The target is Protein ApaG from Pseudomonadota.

Target sequence: MSAGVRVEVHVKPEYAEVHSDPGNRRYLFIYHVSIYNAGTVSVQLLSRYWQISDADGRVEEVQGDGVVGQQPVIAAGQAFYYHSFCVLETPVGCMQGSYRMSRPDDGEVFDVPIAAFTLAVPGSLN

Starting binder sequence: MKESEKALEKLKELIEEHLKGEYGENEEAEEEAKEKFNKAFEKLQKAPKEEKEEEFKEIKELIKKYLL

All structures and binding effects described here are model predictions, and experiments might show otherwise.

## Trial 1: A7I

Binder A7, in helix 1, rests against target D21. A7I is predicted to favor binding and joins the running best. The isoleucine keeps the D21 contact and also reaches target H19, so its larger, branched side chain probably fills space that a methyl group leaves empty.

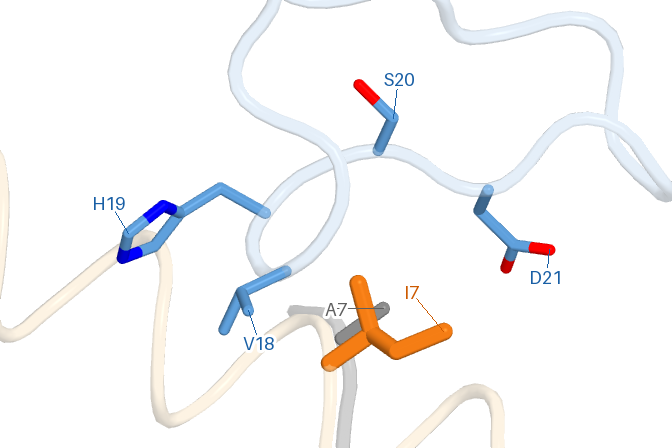
A7I beside target V18, H19, S20 and D21, with the old side chain gray, the new one orange and the target's residues blue. Here and below, any dashes link polar atoms that lie close in one sampled model; a bond that most other predictions lack is treated as absent in the text.

## Trial 2: H18S+E22Q

In helix 1, binder H18 hydrogen-bonds to the backbone of target H83 and lies against H83 and F85. Binder E22 touches target V68, Y82 and H83, and hydrogen-bonds to H83 and, through its backbone, to Q70.

With H18S+E22Q, predicted binding improves, and both substitutions are carried forward. S18 hydrogen-bonds to H83 and still touches F85. Q22 keeps the glutamate's contacts and adds a bond to the H83 backbone, plausibly because an amide can donate hydrogen bonds as well as accept them. Neither substitution can be credited alone.

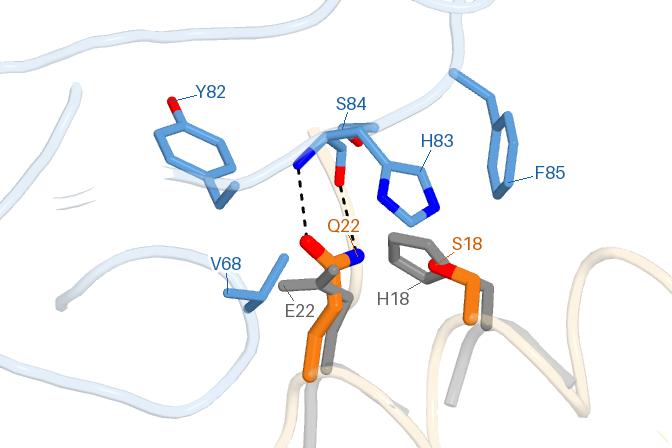
H18S+E22Q with target V68, Y82, H83, S84 and F85.

## Trial 3: S4L+L68K

Binder S4, in helix 1, only grazes target D21 and N24. The binder's last residue, L68, nestles among target Y31, W50, I52 and V62, with backbone hydrogen bonds to Y31, W50 and S84.

Against the running best, S4L+L68K is computed to be strongly negative for binding. L4 remains peripheral. K68 forms new bonds to target R48 and F85 but loses those to Y31 and W50. A charged side chain in this largely nonpolar pocket is a likely cause, although the two substitutions are not separated.

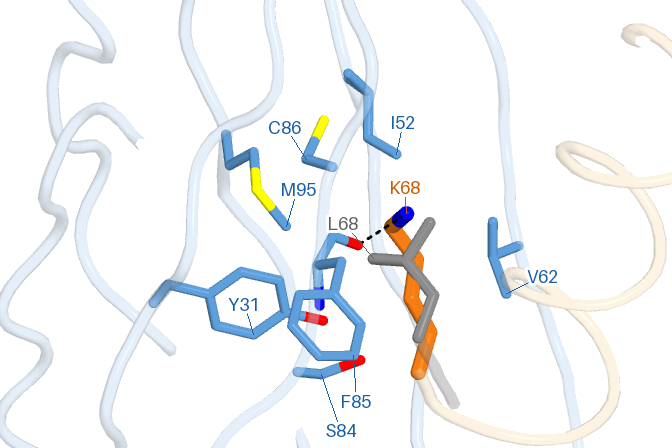
L68K among target Y31, I52, V62, S84, F85, C86 and M95.

## Trial 4: F56E

Binder F56, in helix 3, lies against target R26 and V87. F56E is predicted to disfavor binding. The glutamate forms a salt bridge with R26 but no longer touches V87. An exposed ion pair apparently cannot replace a broad aromatic face laid against the arginine.

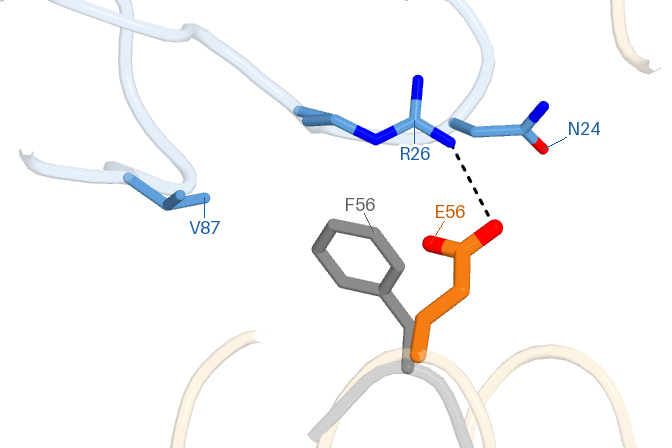
F56E near target N24, R26 and V87.

## Trial 5: Q22N

Binder Q22 touches target V68, Y82 and H83, bonds to H83 and its backbone, and uses its own backbone to bond to Q70. With Q22N, modelled binding worsens sharply.

Asparagine keeps V68, Q70 and the bond to the H83 backbone, but loses the other H83 contacts and Y82. Binder N26 also loses its bond to target G69. The same amide, one carbon shorter, seems unable to span this site.

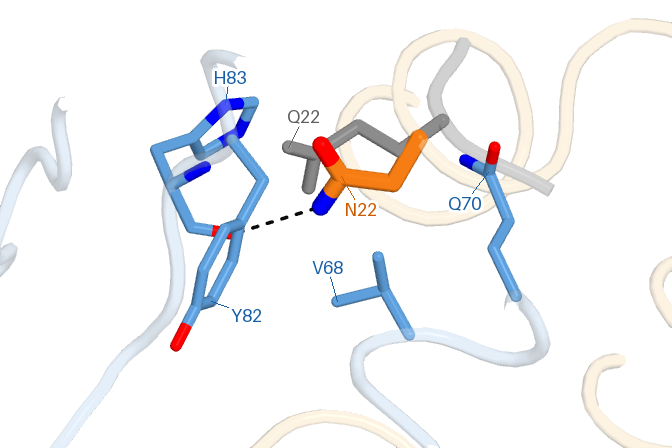
Q22N with target V68, Q70, Y82 and H83.

## Trial 6: F56M

F56M replaces the binder ring that covers target R26 and V87 with a flexible nonpolar chain. The computed outcome is negative for binding. Methionine reaches R26 but not V87. Hydrophobicity alone appears insufficient, and the flat ring may matter for a cation–π interaction with the arginine.

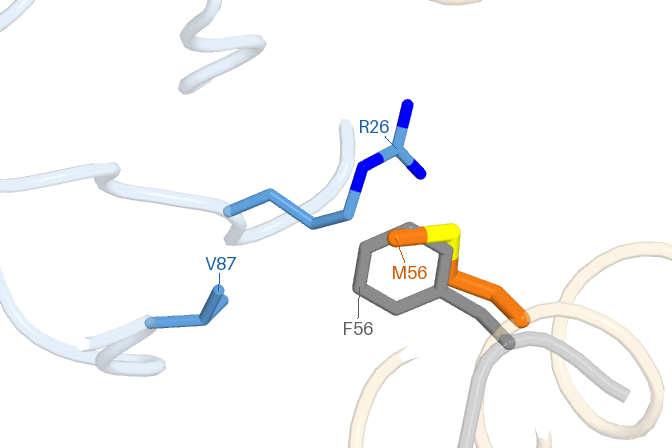
F56M beside target R26 and V87.

## Trial 7: Y66W

Binder Y66, near the end of helix 3, has only marginal contact with target R48 and V68. Y66W has a neutral predicted influence on binding and is not kept. Tryptophan merely brushes V68, so the larger ring seems to find no extra target surface to cover.

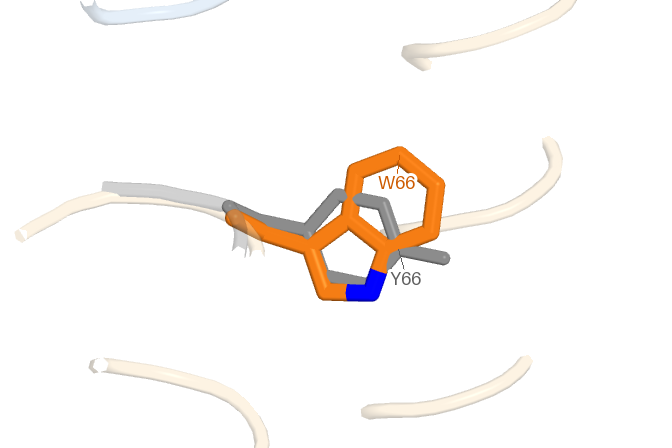
Y66W, with no target residue close enough to be drawn.

## Trial 8: Y66D+L68K

Binder Y66 skims target R48 and V68, while binder L68 fills the pocket lined by target Y31, W50, I52 and V62. With Y66D+L68K, predicted binding worsens.

D66 hardly meets target V68 and G69. K68 bonds through its backbone to target R48, W50 and S84, but loses the bond to Y31 and the packing against W50. Both pairs containing L68K fare poorly, which casts suspicion on the lysine without isolating its effect.

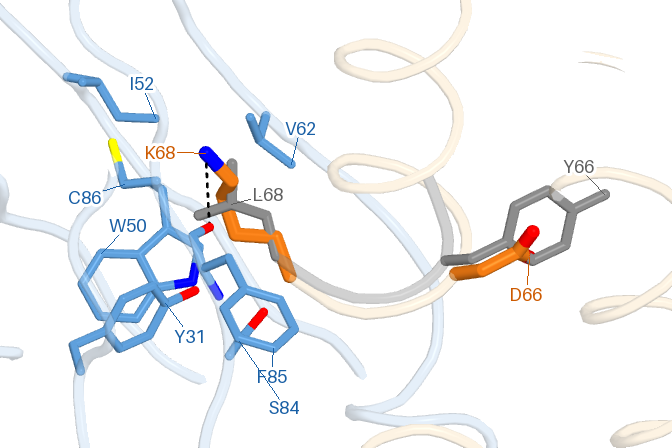
Y66D+L68K with target Y31, W50, I52, V62, S84, F85 and C86.

## Trial 9: E53R

Binder E53, in helix 3, is barely in contact with target R26. E53R is computed to be flat for binding, and the running best stands.

The arginine forms a salt bridge with target E89 but also lies against the like-charged target R25. Meanwhile, binder K60 loses its own bridge to E89 and its contact with V87. The gains and losses may simply cancel.

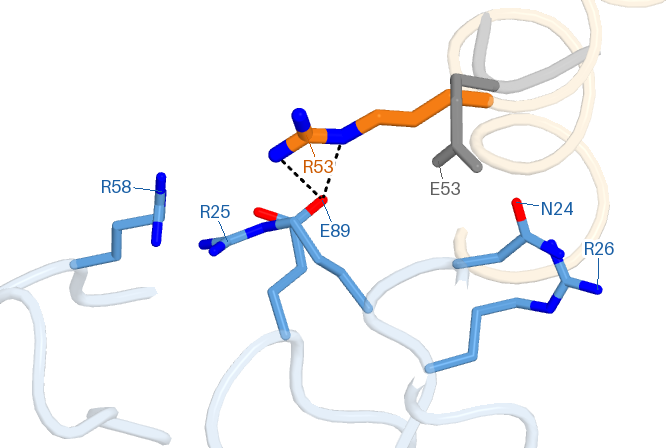
E53R near target N24, R25, R26, R58 and E89.

## Trial 10: K64V

Binder K64, in helix 3, forms a salt bridge with target E60, touches V62 and bonds through its backbone to R48. K64V is predicted to disfavor binding.

Valine retains the R48 and V62 contacts, leaving the lost salt bridge as the likeliest explanation. Its β-branched side chain is also less suited to a helix.

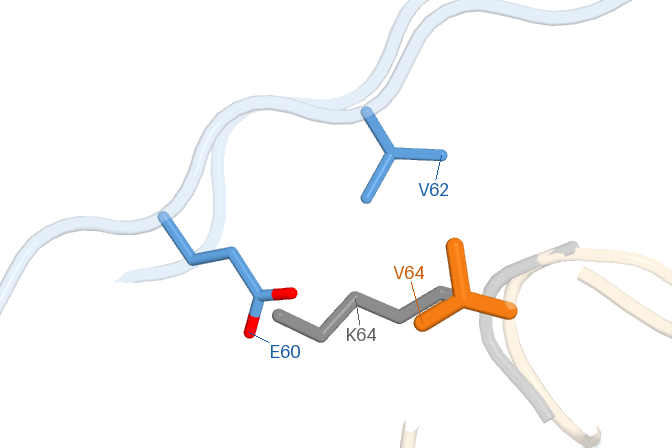
K64V beside target E60 and V62.

## Trial 11: F56Q

F56Q puts a neutral amide in place of the binder ring that contacts target R26 and V87. Predicted binding worsens greatly. The complex cannot be modelled with confidence, so no new contacts can be assigned. Together with the glutamate and methionine results, this suggests that the site prefers an aromatic side chain.

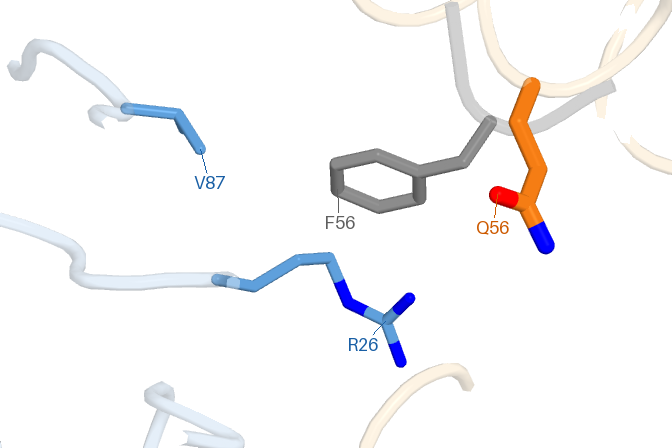
F56Q with target R26 and V87.

## Trial 12: S18N

Binder S18 hydrogen-bonds to target H83 and touches F85. Compared with the running best, S18N is computed to be strongly negative for binding.

Asparagine keeps both contacts and adds a bond to the H83 backbone, while binder L68 shifts from target W50 toward F85. These contacts do not explain so large a drop, but they show that an extra hydrogen bond need not mean a better design.

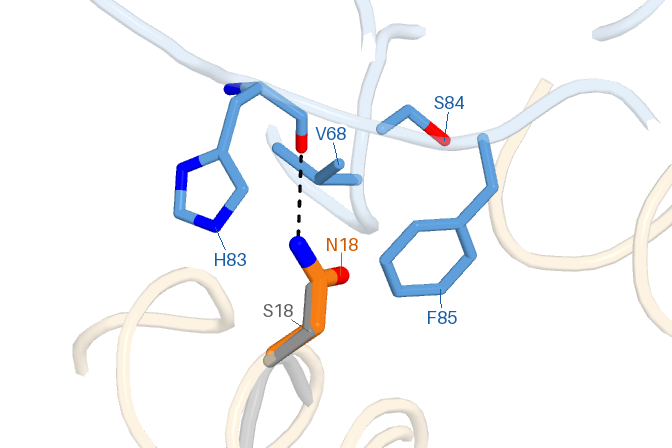
S18N with target V68, H83, S84 and F85.

## Trial 13: L11Y

Binder L11, in helix 1, sits against target L28. L11Y is predicted to disfavor binding heavily.

Tyrosine reaches both L28 and V87, but binder K60, I63 and L68 lose their packing against target V87, F85 and W50, respectively. The bulky ring probably crowds the interface and nudges helix 3 out of position.

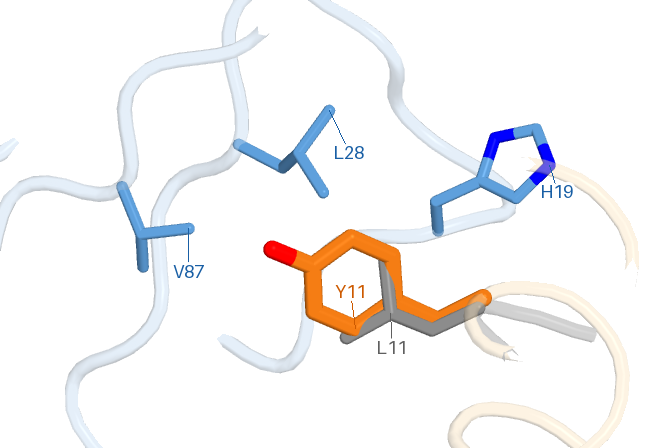
L11Y among target H19, L28 and V87.

## Trial 14: E53I

E53I removes the charge from a binder position that only grazes target R26. Predicted binding holds, and the substitution is not adopted. Isoleucine makes no lasting contact with the target. Acidic, basic and nonpolar residues all perform similarly here, suggesting that position 53 matters little to recognition.

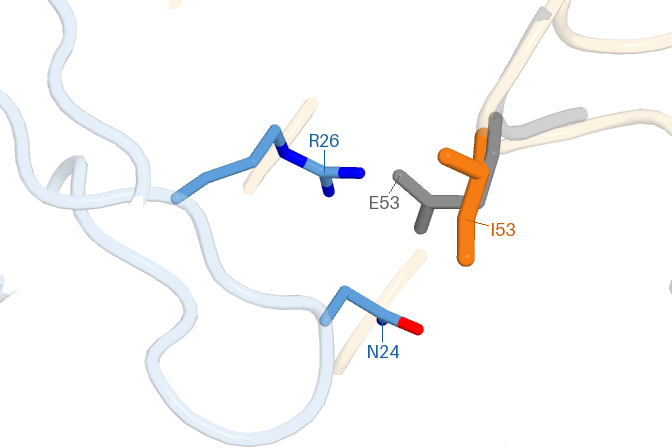
E53I near target N24 and R26.

## Trial 15: Q22I+E53T

Binder Q22 links target V68, Q70, Y82 and H83, whereas binder E53 lies at the fringe near target R26. For Q22I+E53T, the computed outcome is strongly negative for binding.

I22 retains only the V68 contact, binder N26 loses its bond to target G69, and T53 just brushes target R25. Given the tolerance of position 53, Q22I is the likelier cause: isoleucine has neither glutamine's reach nor its hydrogen-bonding amide.

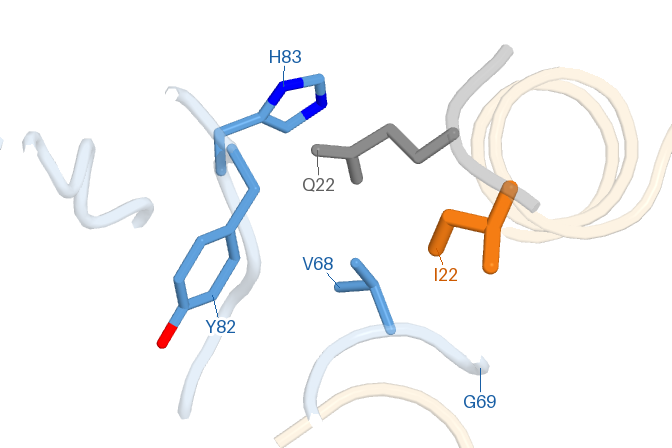
Q22I with target V68, G69, Y82 and H83.

## Trial 16: L67F

Binder L67, at the end of helix 3, leans on target F85 and bonds through its backbone to S84. L67F is predicted to favor binding and enters the running best.

Phenylalanine keeps both contacts, now setting one aromatic ring against another. Binder Y23 gains a bond to the backbone of target G69, and binder L68 gains a bond to R48 and contact with C86. Binder Q22 and F56 lose touch with target Y82 and V87, respectively. On balance, the ring may seat the binder's C-terminal end more snugly.

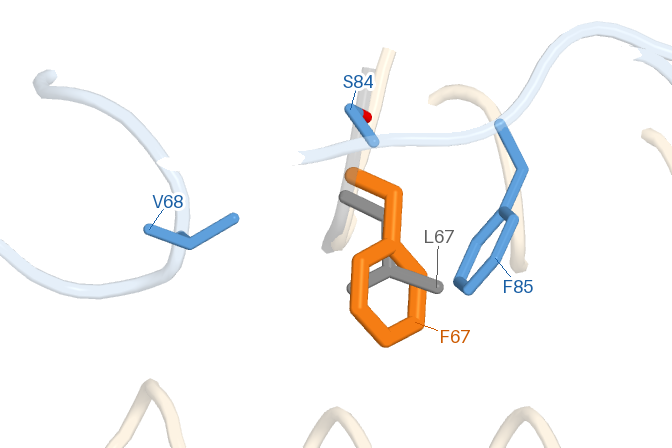
L67F with target V68, S84 and F85.

## Trial 17: Y23Q+K60H

Binder Y23, in helix 1, covers target V68 and G69 and hydrogen-bonds to the G69 backbone. Binder K60, in helix 3, touches target V87 and forms a salt bridge with E89. With Y23Q+K60H, modelled binding worsens steeply.

Both new residues make only glancing contact. Binder Q22 also loses its bonds to target H83, and binder L11 leaves target L28. The interface appears to loosen broadly, and the blame cannot be divided between the substitutions.

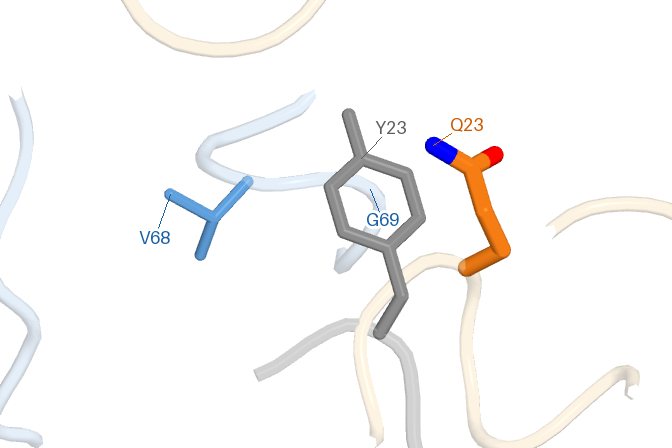
Y23Q beside target V68 and G69.

## Trial 18: L68T

Binder L68 now contacts target Y31, W50, I52, V62 and C86, with backbone bonds to Y31, R48, W50 and S84. L68T is computed to be flat for binding, so leucine stays.

Threonine gives up the nonpolar packing but preserves all those bonds and adds one to the backbone of target F85. The new bond may offset the lost packing, or backbone anchoring may matter more than filling the pocket. Either would fit the lysine variants, which lose the bond to Y31.

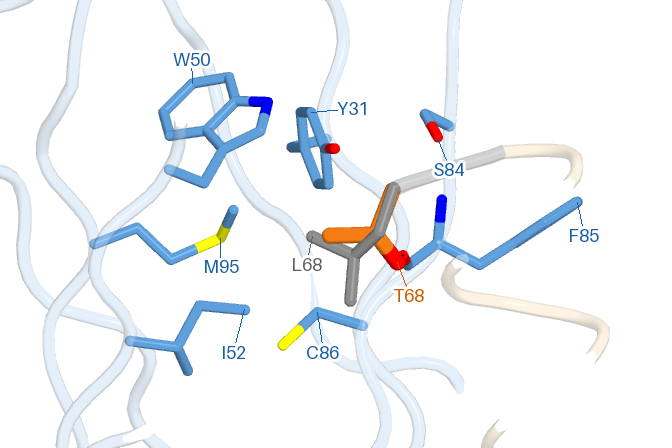
L68T among target Y31, W50, I52, S84, F85, C86 and M95.

## Trial 19: A29L

Binder A29, in helix 2, has no consistent contact with the target. A29L has a neutral predicted influence on binding and is not retained. Leucine only skims target G69, and binder K10 gains a backbone bond to target H19. Position 29 seems too remote for added bulk to help.

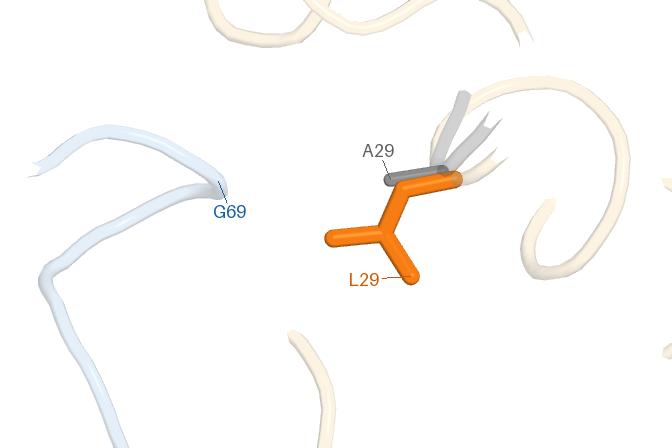
A29L near target G69.

## What the target wants from a binder

The best design overall carries A7I+H18S+E22Q+L67F. It is predicted to bind far better than the starting design, and its interface is modelled with confidence.

Final binder sequence: MKESEKILEKLKELIEESLKGQYGENEEAEEEAKEKFNKAFEKLQKAPKEEKEEEFKEIKELIKKYFL

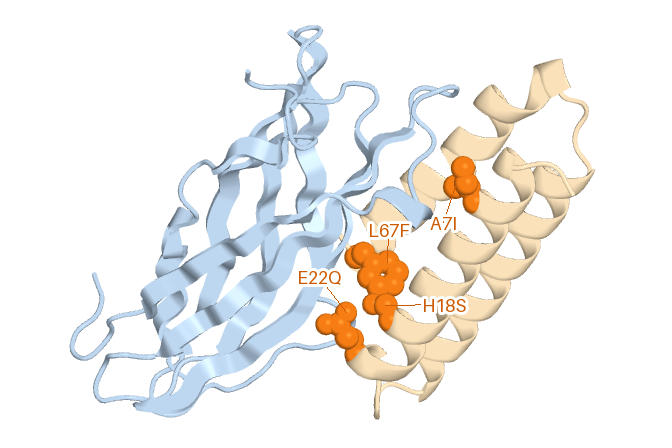
The final complex, with the target pale blue, the binder pale orange and the side chains that differ from the start shown as orange spheres.

Along binder helix 1, the predictions favor medium-sized nonpolar side chains: I7 against target H19 to D21, and L11 against target L28. Binder L14, never varied, covers target H19 and F85. Target H83 is best served by binder S18 together with Q22, whose long amide side chain bonds to it twice. Binder Y23 and N26 hold the backbone of target G69.

Along helix 3, the predictions favor aromatic rings at binder 56 and 67, facing target R26 and F85, and a lysine at 64 to pair with target E60. Binder K60 pairs with target E89, though its value is not isolated. The terminal residue, 68, can be leucine or threonine, both of which keep backbone bonds to target Y31, R48, W50 and S84.

The predictions argue against tyrosine at binder 11, asparagine at 18, shorter side chains at 22, loss of the ring at 56, valine at 64 and, less certainly, lysine at 68 or replacing Y23 and K60 together. Peripheral positions 29, 53 and 66 offer no predicted gain, and a new salt bridge or hydrogen bond is no guarantee of improvement when it comes at the expense of an existing fit.